Mutating a minibinder against a Bacillales RNA polymerase sigma factor

The starting design is a 68-residue minibinder with two helices, modelled against a Bacillales RNA polymerase sigma factor, possibly just one domain of it.

Starting design: SRIERYQALKLRGLPRFLAALADFLRARRRLDDRDDRDRRRVRRAEDRLSDAYMEYRLFAFVYEVVAS

Target: MQDTIDYEARIKAIYREHYRDVYQYLYYFTGKREHAEDLTQEVFIRVLNALGRYEERSSVKTWILHIAKHVAIDDYRKRRVQTLFGMELLKGLPSLLGRPEAELVSKEEQLEIEQAMQKMKPHQRNVLILRGIKAYSIRETAEILGTSEAKIRVDFHRATKELKKVLHVDWIGGLANEYSK

Modelled complex:
């Protein structure tokens, strides 16, 4: 029904409306601004290729974020290998020079949270981001992650308990042990 | 304590987010679509709003987790 001009206009409108949601999700997942920007571009390349087969069974938002989740998981698997060899760690250091002063006040706490999130499995991380940080509904989160609402309820509960454990709510005890040695 | 530290970050984050929102809305009201400087001004305000929102949501959620 739509010609090439309508298709291009549709893509541009979708990008304008949903870019921020995709970027924010990927930023929370990766913890790095430039990395999230690159993955966001990858997401919208996939959206372009898949838009003709979008059947409107879910909202455009949840459909695009479903694509974003796959991009994030694919990237996580790739970077996990690279991190083991240390090369991505070195590439990450120069990016901090781009925004130093505006982020220094909260950087210690953001780093703590990022490190805690990096210790969690990708699915747990996704449930925390979508349900907890972005506050999407259980239904929206289930659609994005390709699972049931019942599983999201269970997984969110488990993921928050794991995050609390990793954040070391009892860190005073752990820090005291480490320093007293 | 760590709980109090995250609570403080959440409470400081909310006014920053609301201020950034007010700045963005002000820039949008003044926007002349034909003026390239106005378009850039709105975009920068929107970027600052997005950054403030992301920081606020992160600390608000973490506070909920550690306080639960």
């Amino acid at each position: 029904m739509q010609d090439t001009i309508d298709y291009e206009a549709r893509i541009k409108a979708i990008y304008r409306e949903h870019y921020r949601d995709v970027y924010q999700y990927l930023y929370y997942f990766t913890g790095k601004r430039e990395h999230a920007e690159d993955l966001t571009q990858e997401v919208f390349i996939r959206v372009l290729n898949a838009l003709g087969r979008y059947e409107e069974r879910s909202s455009v938002k949840t459909w695009i974020l479903h694509i974003a989740k796959h991009v994030a998981i694919d990237d996580y698997r790739k970077r996990r290998v690279q991190t083991l060899f240390g090369m991505e760690l070195l590439k990450g250091l120069p990016s901090l020079l781009g925004r130093p002063e505006a982020e220094l006040v909260s950087k210690e706490e953001q780093l703590e949270i990022e490190q805690a999130m990096q210790k969690m499995k990708p699915h747990q991380r996704n449930v925390l981001i979508l349900r907890g940080i972005k506050a999407y509904s259980i239904r929206e989160t289930a659609e994005i992650l390709g699972t049931s609402e019942a599983k999201i309820r269970v997984d969110f509960h488990r993921a928050t308990k794991e995050l609390k454990k990793v954040l070391h709510v009892d860190w005073i005890g752990g820090l005291a042990n480490e320093y007293s040695k | 304590s760590r709980i109090e530290r995250y609570q403080a970050l959440k409470l400081r984050g909310l006014p920053r987010f609301l201020a950034a929102l007010a700045d963005f809305l002000r820039a949008r009201r003044r926007l002349d679509d034909r003026d390239d400087r106005d378009r850039r001004r709105v975009r920068r305000a929107e970027d600052r709003l997005s950054d403030a929102y992301m920081e606020y949501r992160l600390f608000a959620f973490v506070y909920e987790v550690v306080a639960s």

The binder's second helix makes most of the contacts, running from the target's Arg20 and Gln24, past Ile113 and Ile133, to Lys164. Its first helix rests near the target's Glu109 and Trp171. All structures here are computed, and so is every verdict on whether a mutation strengthens, weakens or maintains binding. Each trial mutates the current lead, initially the starting design, and is compared with it.

Trial 1. What does L58N, in the binder's second helix, do?

Result: The variant scores far below the starting design. Leu58 packs against the target's Ile113, and with asparagine there the complex cannot be modelled confidently. A polar amide is probably a poor substitute beside this hydrophobic side chain.

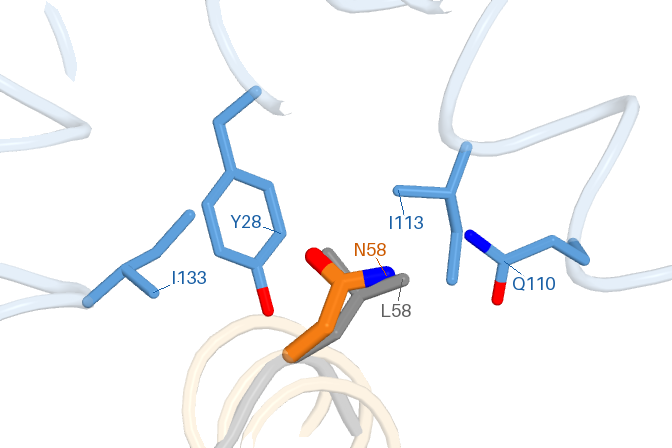
L58N near the target's Tyr28, Gln110, Ile113 and Ile133, with the old side chain gray, the new one orange and target residues blue. In every panel, a dashed line is a polar contact in that particular model; the text goes by what most predictions agree on, which may be fewer bonds.

Trial 2. How does Y6S, in the first helix, fare?

Result: The modelled interface deteriorates. The binder's Tyr6 lies against the target's Glu109 and Ile113, whereas the serine variant has no reliable placement. Serine keeps a hydroxyl but lacks the ring, suggesting that the ring's bulk matters.

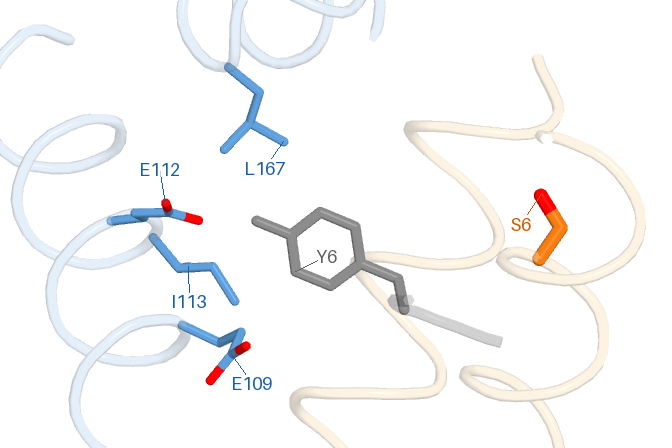
Y6S, laid onto the earlier pose, near the target's Glu109, Glu112, Ile113 and Leu167.

Trial 3. What follows from E55Q, which turns an acid in the second helix into an amide?

Result: The modelled interface improves, and this variant becomes the current lead. Glu55 only grazes the target's Gln110, but Gln55 hydrogen-bonds to both Gln110 and the backbone of target Val105. An amide can donate hydrogen bonds where a carboxylate only accepts them, which likely explains the gain. Elsewhere, binder Arg5 gains packing on target Trp171, and binder Tyr6 leaves Glu109.

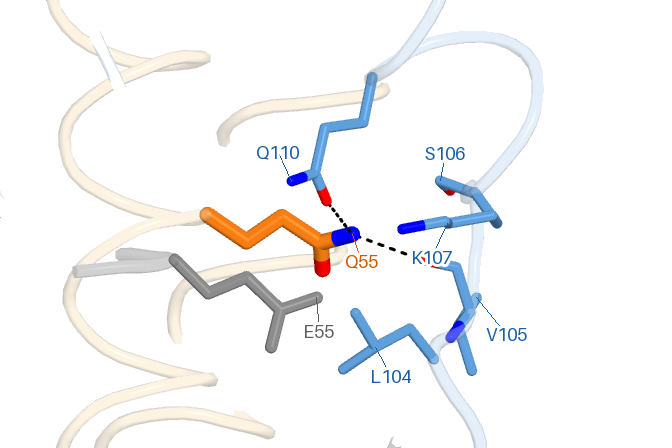
E55Q near the target's Val105, Ser106 and Gln110.

Trial 4. What happens when F59Y adds a hydroxyl to a ring in the second helix?

Result: It scores below the current lead. Phe59 sits against the target's Ser106, Gln110 and Ile113; tyrosine keeps the latter two but loses Ser106. The binder shifts, its first helix trading packing on target Trp171 for packing on Glu109, and its Asp47 losing a salt bridge to target Arg20. The hydroxyl may not fit in the original position.

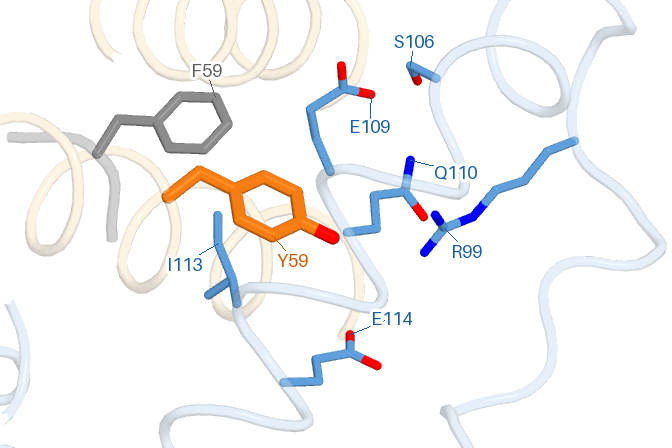
F59Y near the target's Ser106, Gln110 and Ile113.

Trial 5. What comes of shortening two second-helix side chains with E46D/V62A?

Result: The pair scores above the current lead and is carried forward. Asp46 keeps the salt bridge that Glu46 makes to the target's Arg20, without the accompanying packing. Val62 touches target Ile113 and Leu167, while Ala62 touches only Ile113. These contacts do not explain the gain, and neither mutation can be credited alone.

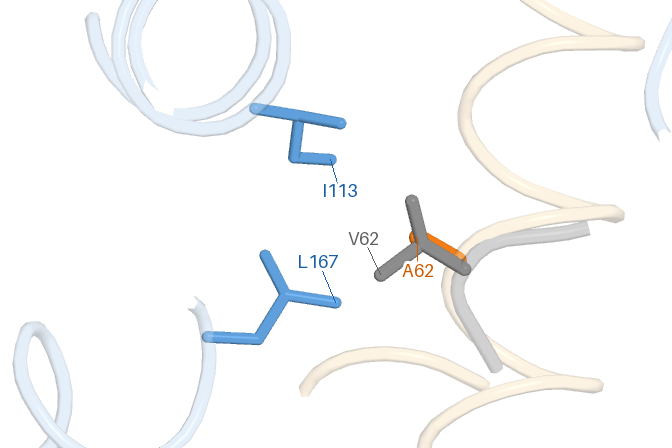
V62A near the target's Ile113 and Leu167.

Trial 6. How does the design respond to R12H in the first helix?

Result: The modelled interface deteriorates. Arg12 just brushes the target's Glu109, and histidine makes no lasting contact. Binder Arg5 gains packing and a salt bridge with Glu109, while binder Gln55 loses packing on target Gln110. Removing a positive charge near a glutamate may cost something, but the contacts leave the cause unclear.

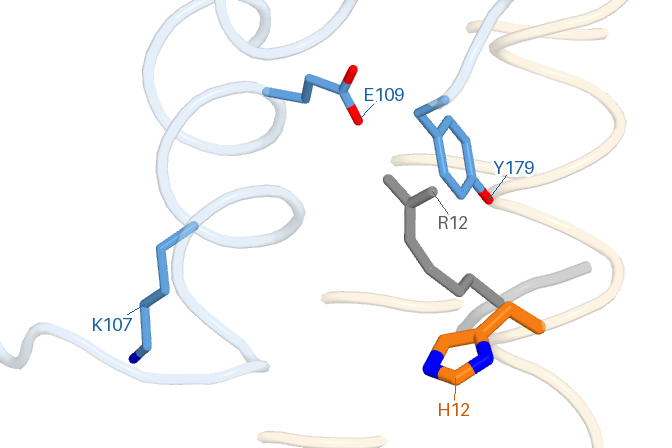
R12H near the target's Lys107, Glu109 and Tyr179.

Trial 7. What is the effect of R5W, which puts a large aromatic group on the first helix?

Result: This variant scores below the current lead. Arg5 has no persistent contact in that lead, whereas tryptophan reaches the target's Leu175 and Tyr179. Binder Leu9 moves from target Glu109 to Trp171, and binder Arg12 pairs with Glu109. However, binder Tyr6 and Tyr53 come away from target Ile113 and Gln24, respectively. The new packing seems to come at the expense of more useful contacts.

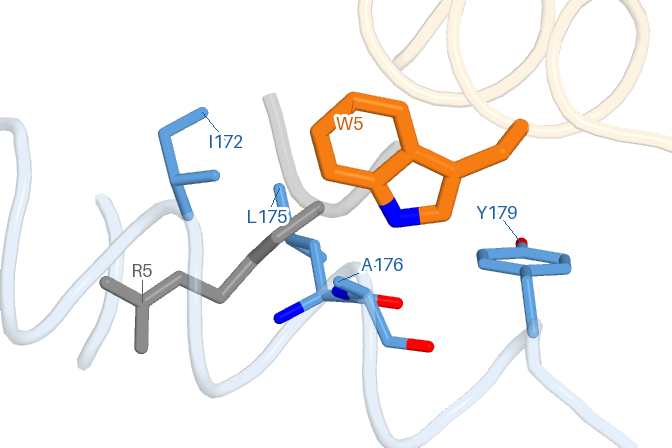
R5W near the target's Leu175 and Tyr179, with the old binder laid onto the new pose.

Trial 8. What does A62S, in the second helix, change?

Result: It scores about level with the current lead, so Ala62 stays. Serine rests on the target's Ile113 as alanine does, suggesting that a small polar group is tolerated. Binder Gln55, Leu58 and Phe61 lose packing on target Gln110, Glu114 and Leu163, respectively, at little apparent cost.

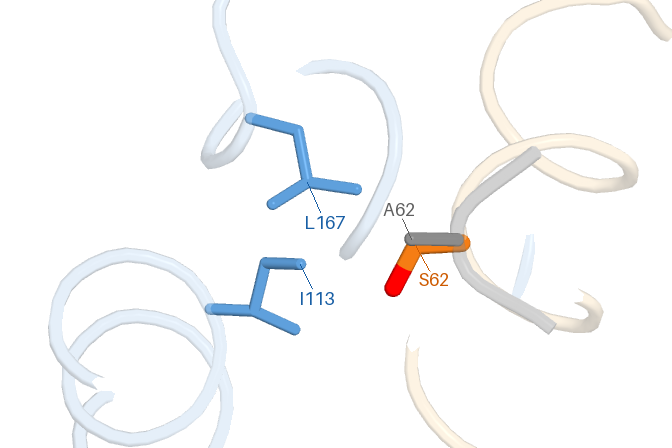
A62S near the target's Ile113 and Leu167.

Trial 9. How does F61T, also in the second helix, turn out?

Result: The modelled interface deteriorates sharply. Phe61 nestles among the target's Leu128, Gly132, Ile133, Phe156 and Leu163, and the threonine variant yields no dependable model of the complex. A short, polar side chain presumably cannot fill this hydrophobic pocket.

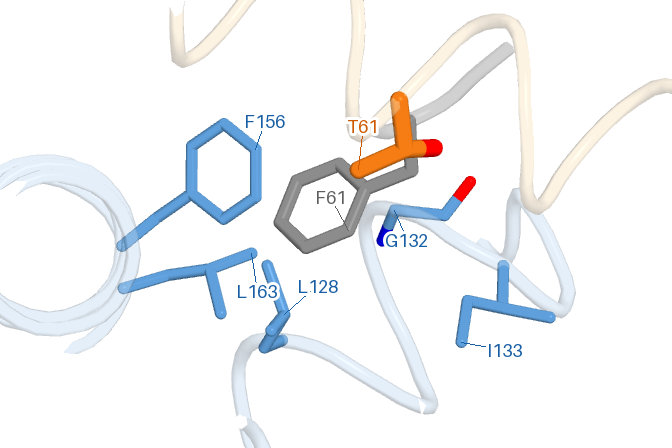
F61T near the target's Leu128, Gly132, Ile133, Phe156 and Leu163.

Trial 10. What happens with Q55I/A62V, which adds two branched hydrophobic residues to the second helix?

Result: The pair scores far below the current lead. Isoleucine cannot make Gln55's hydrogen bond to the target's Gln110 and scarcely reaches it, while Val62 contacts target Ile113 as alanine does. Binder Tyr53, Leu58 and Phe61 also lose some packing. The missing amide is a plausible cause, consistent with E55Q, but valine may contribute.

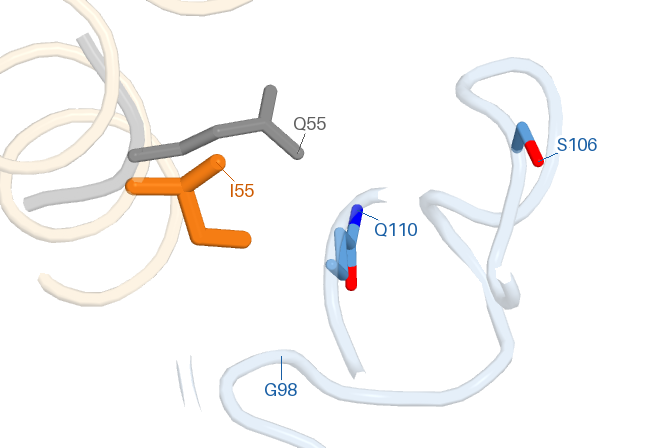
Q55I near the target's Gly98, Ser106 and Gln110.

Trial 11. How does Y6Q/F61L, with a mutation in each helix, compare?

Result: The modelled interface deteriorates greatly. Gln6 fails to keep Tyr6's contact with the target's Ile113. Leu61 retains target Leu128, Ile133 and Leu163 but misses Gly132 and Phe156. The binder shifts, and although its Arg12 gains a salt bridge to target Glu109, its Leu9, Tyr53 and Met54 lose packing. Either missing ring could be responsible, since both positions also suffer when mutated singly to smaller residues.

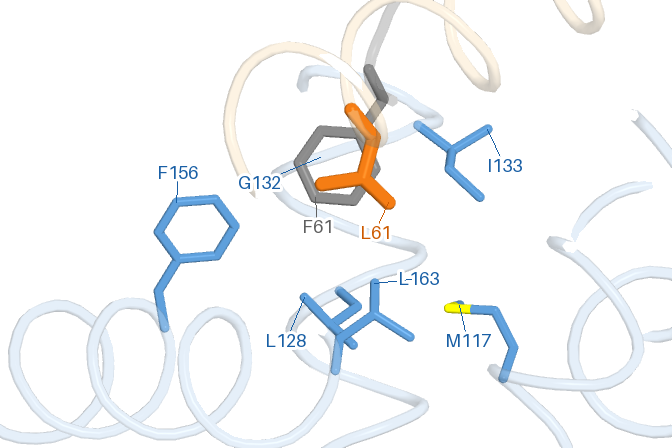
F61L near the target's Leu128, Gly132, Ile133, Phe156 and Leu163.

Trial 12. What does M54H/F61E do to the second helix's fit?

Result: The variant scores far below the current lead. Met54 lies among the target's Tyr23, Gln24, Tyr27 and Tyr28, with a backbone hydrogen bond to Tyr28, and Phe61 fills its pocket. With both replaced, no trustworthy binding arrangement emerges. Putting glutamate's charge in a hydrophobic pocket could be enough to explain this, so histidine's own effect is unknown.

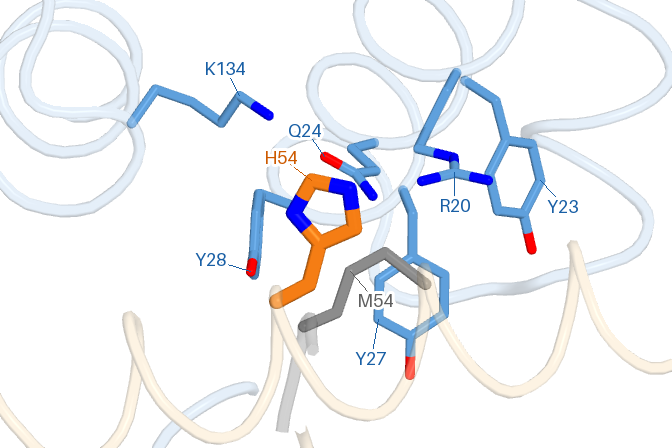
M54H, laid onto the earlier pose, near the target's Tyr23, Gln24, Tyr27 and Tyr28.

Trial 13. What follows when R2E reverses a charge at the start of the first helix?

Result: The modelled interface holds roughly steady, and the mutation is not kept. Arg2 leans on the target's His168 and Trp171; glutamate still packs on Trp171 and hydrogen-bonds to His168. Binder Phe61 loses touch with target Leu163. The sign of the charge appears to matter little here.

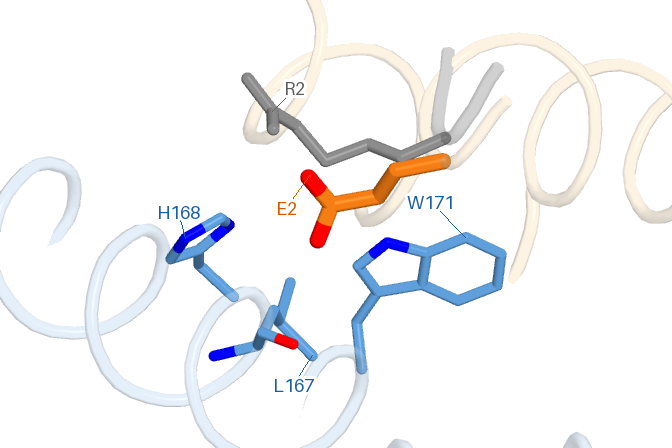
R2E near the target's Leu167, His168 and Trp171.

Trial 14. What does R2L do at the same position?

Result: It scores above the current lead and takes its place. Leucine keeps arginine's packing on the target's His168 and Trp171 and adds Leu167. Binder Arg5 gains a salt bridge to target Glu109, while Phe61 again loses target Leu163. This largely nonpolar patch seems to suit a hydrophobic side chain better than either charged one.

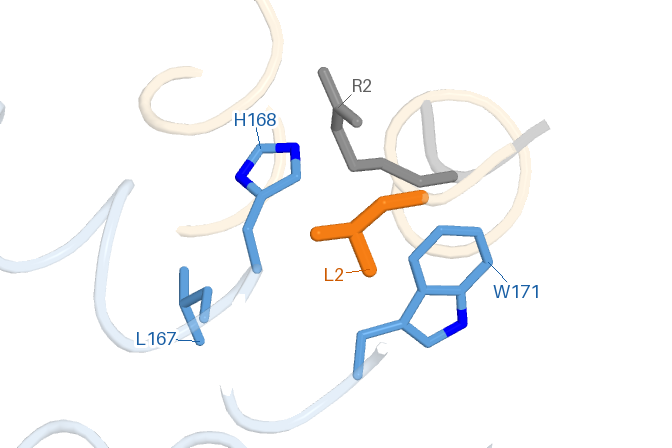
R2L near the target's Leu167, His168 and Trp171.

Trial 15. How does R30E/S50L, with a mutation in each helix, fare?

Result: The modelled interface improves, and both mutations are kept. Binder position 30 makes no sustained target contact as arginine or glutamate. Ser50 touches the target's Arg20 and hydrogen-bonds to Gln24, whereas Leu50 packs against Tyr23 and Gln24. Binder Asp47 gains a salt bridge and a backbone hydrogen bond with target Arg99, and binder Asp51 meets target Ala102. Leucine's nonpolar surface against the tyrosine ring is a plausible benefit, but neither mutation is tested alone.

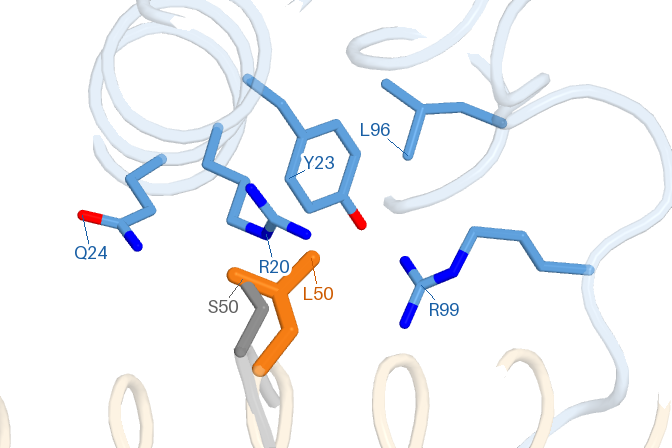
S50L near the target's Arg20, Tyr23, Gln24 and Arg99.

The best design overall carries R2L/R30E/E46D/S50L/E55Q/V62A. It scores far above the starting design, and its interface is predicted with confidence.

Final design: SLIERYQALKLRGLPRFLAALADFLRARRELDDRDDRDRRRVRRADDRLLDAYMQYRLFAFAYEVVAS

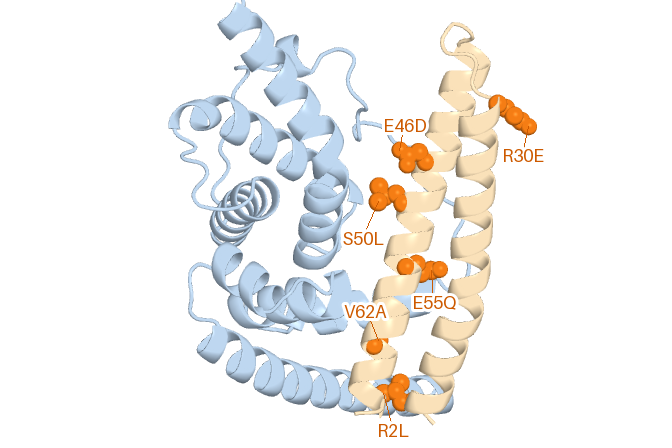
The final complex, with the target pale blue, the binder pale orange and side chains that differ from the start as orange spheres.

For this target, the predictions favor a hydrophobic core on the binder's second helix: Phe61 in the pocket formed by target Leu128, Ile133 and Phe156, with Leu58 and Phe59 against target Ile113. From the first helix, they favor Tyr6 beside Ile113 and Leu2 against target Leu167, His168 and Trp171. Binder position 62 accommodates small alanine or serine. Binder Met54 and Leu50 cover the patch around target Tyr23, though neither is tested singly.

Among polar contacts, the predictions favor an amide at binder position 55, hydrogen-bonding to target Gln110 and the Val105 backbone. The final model also pairs binder Asp46, Asp47 and Asp51 with the target's Arg20, Arg99 and Arg33, and binder Arg5 with target Glu109 and Glu112. The predictions argue against small or polar replacements at binder positions 6, 58 and 61, a hydroxyl on the ring at 59, tryptophan at 5 and histidine at 12.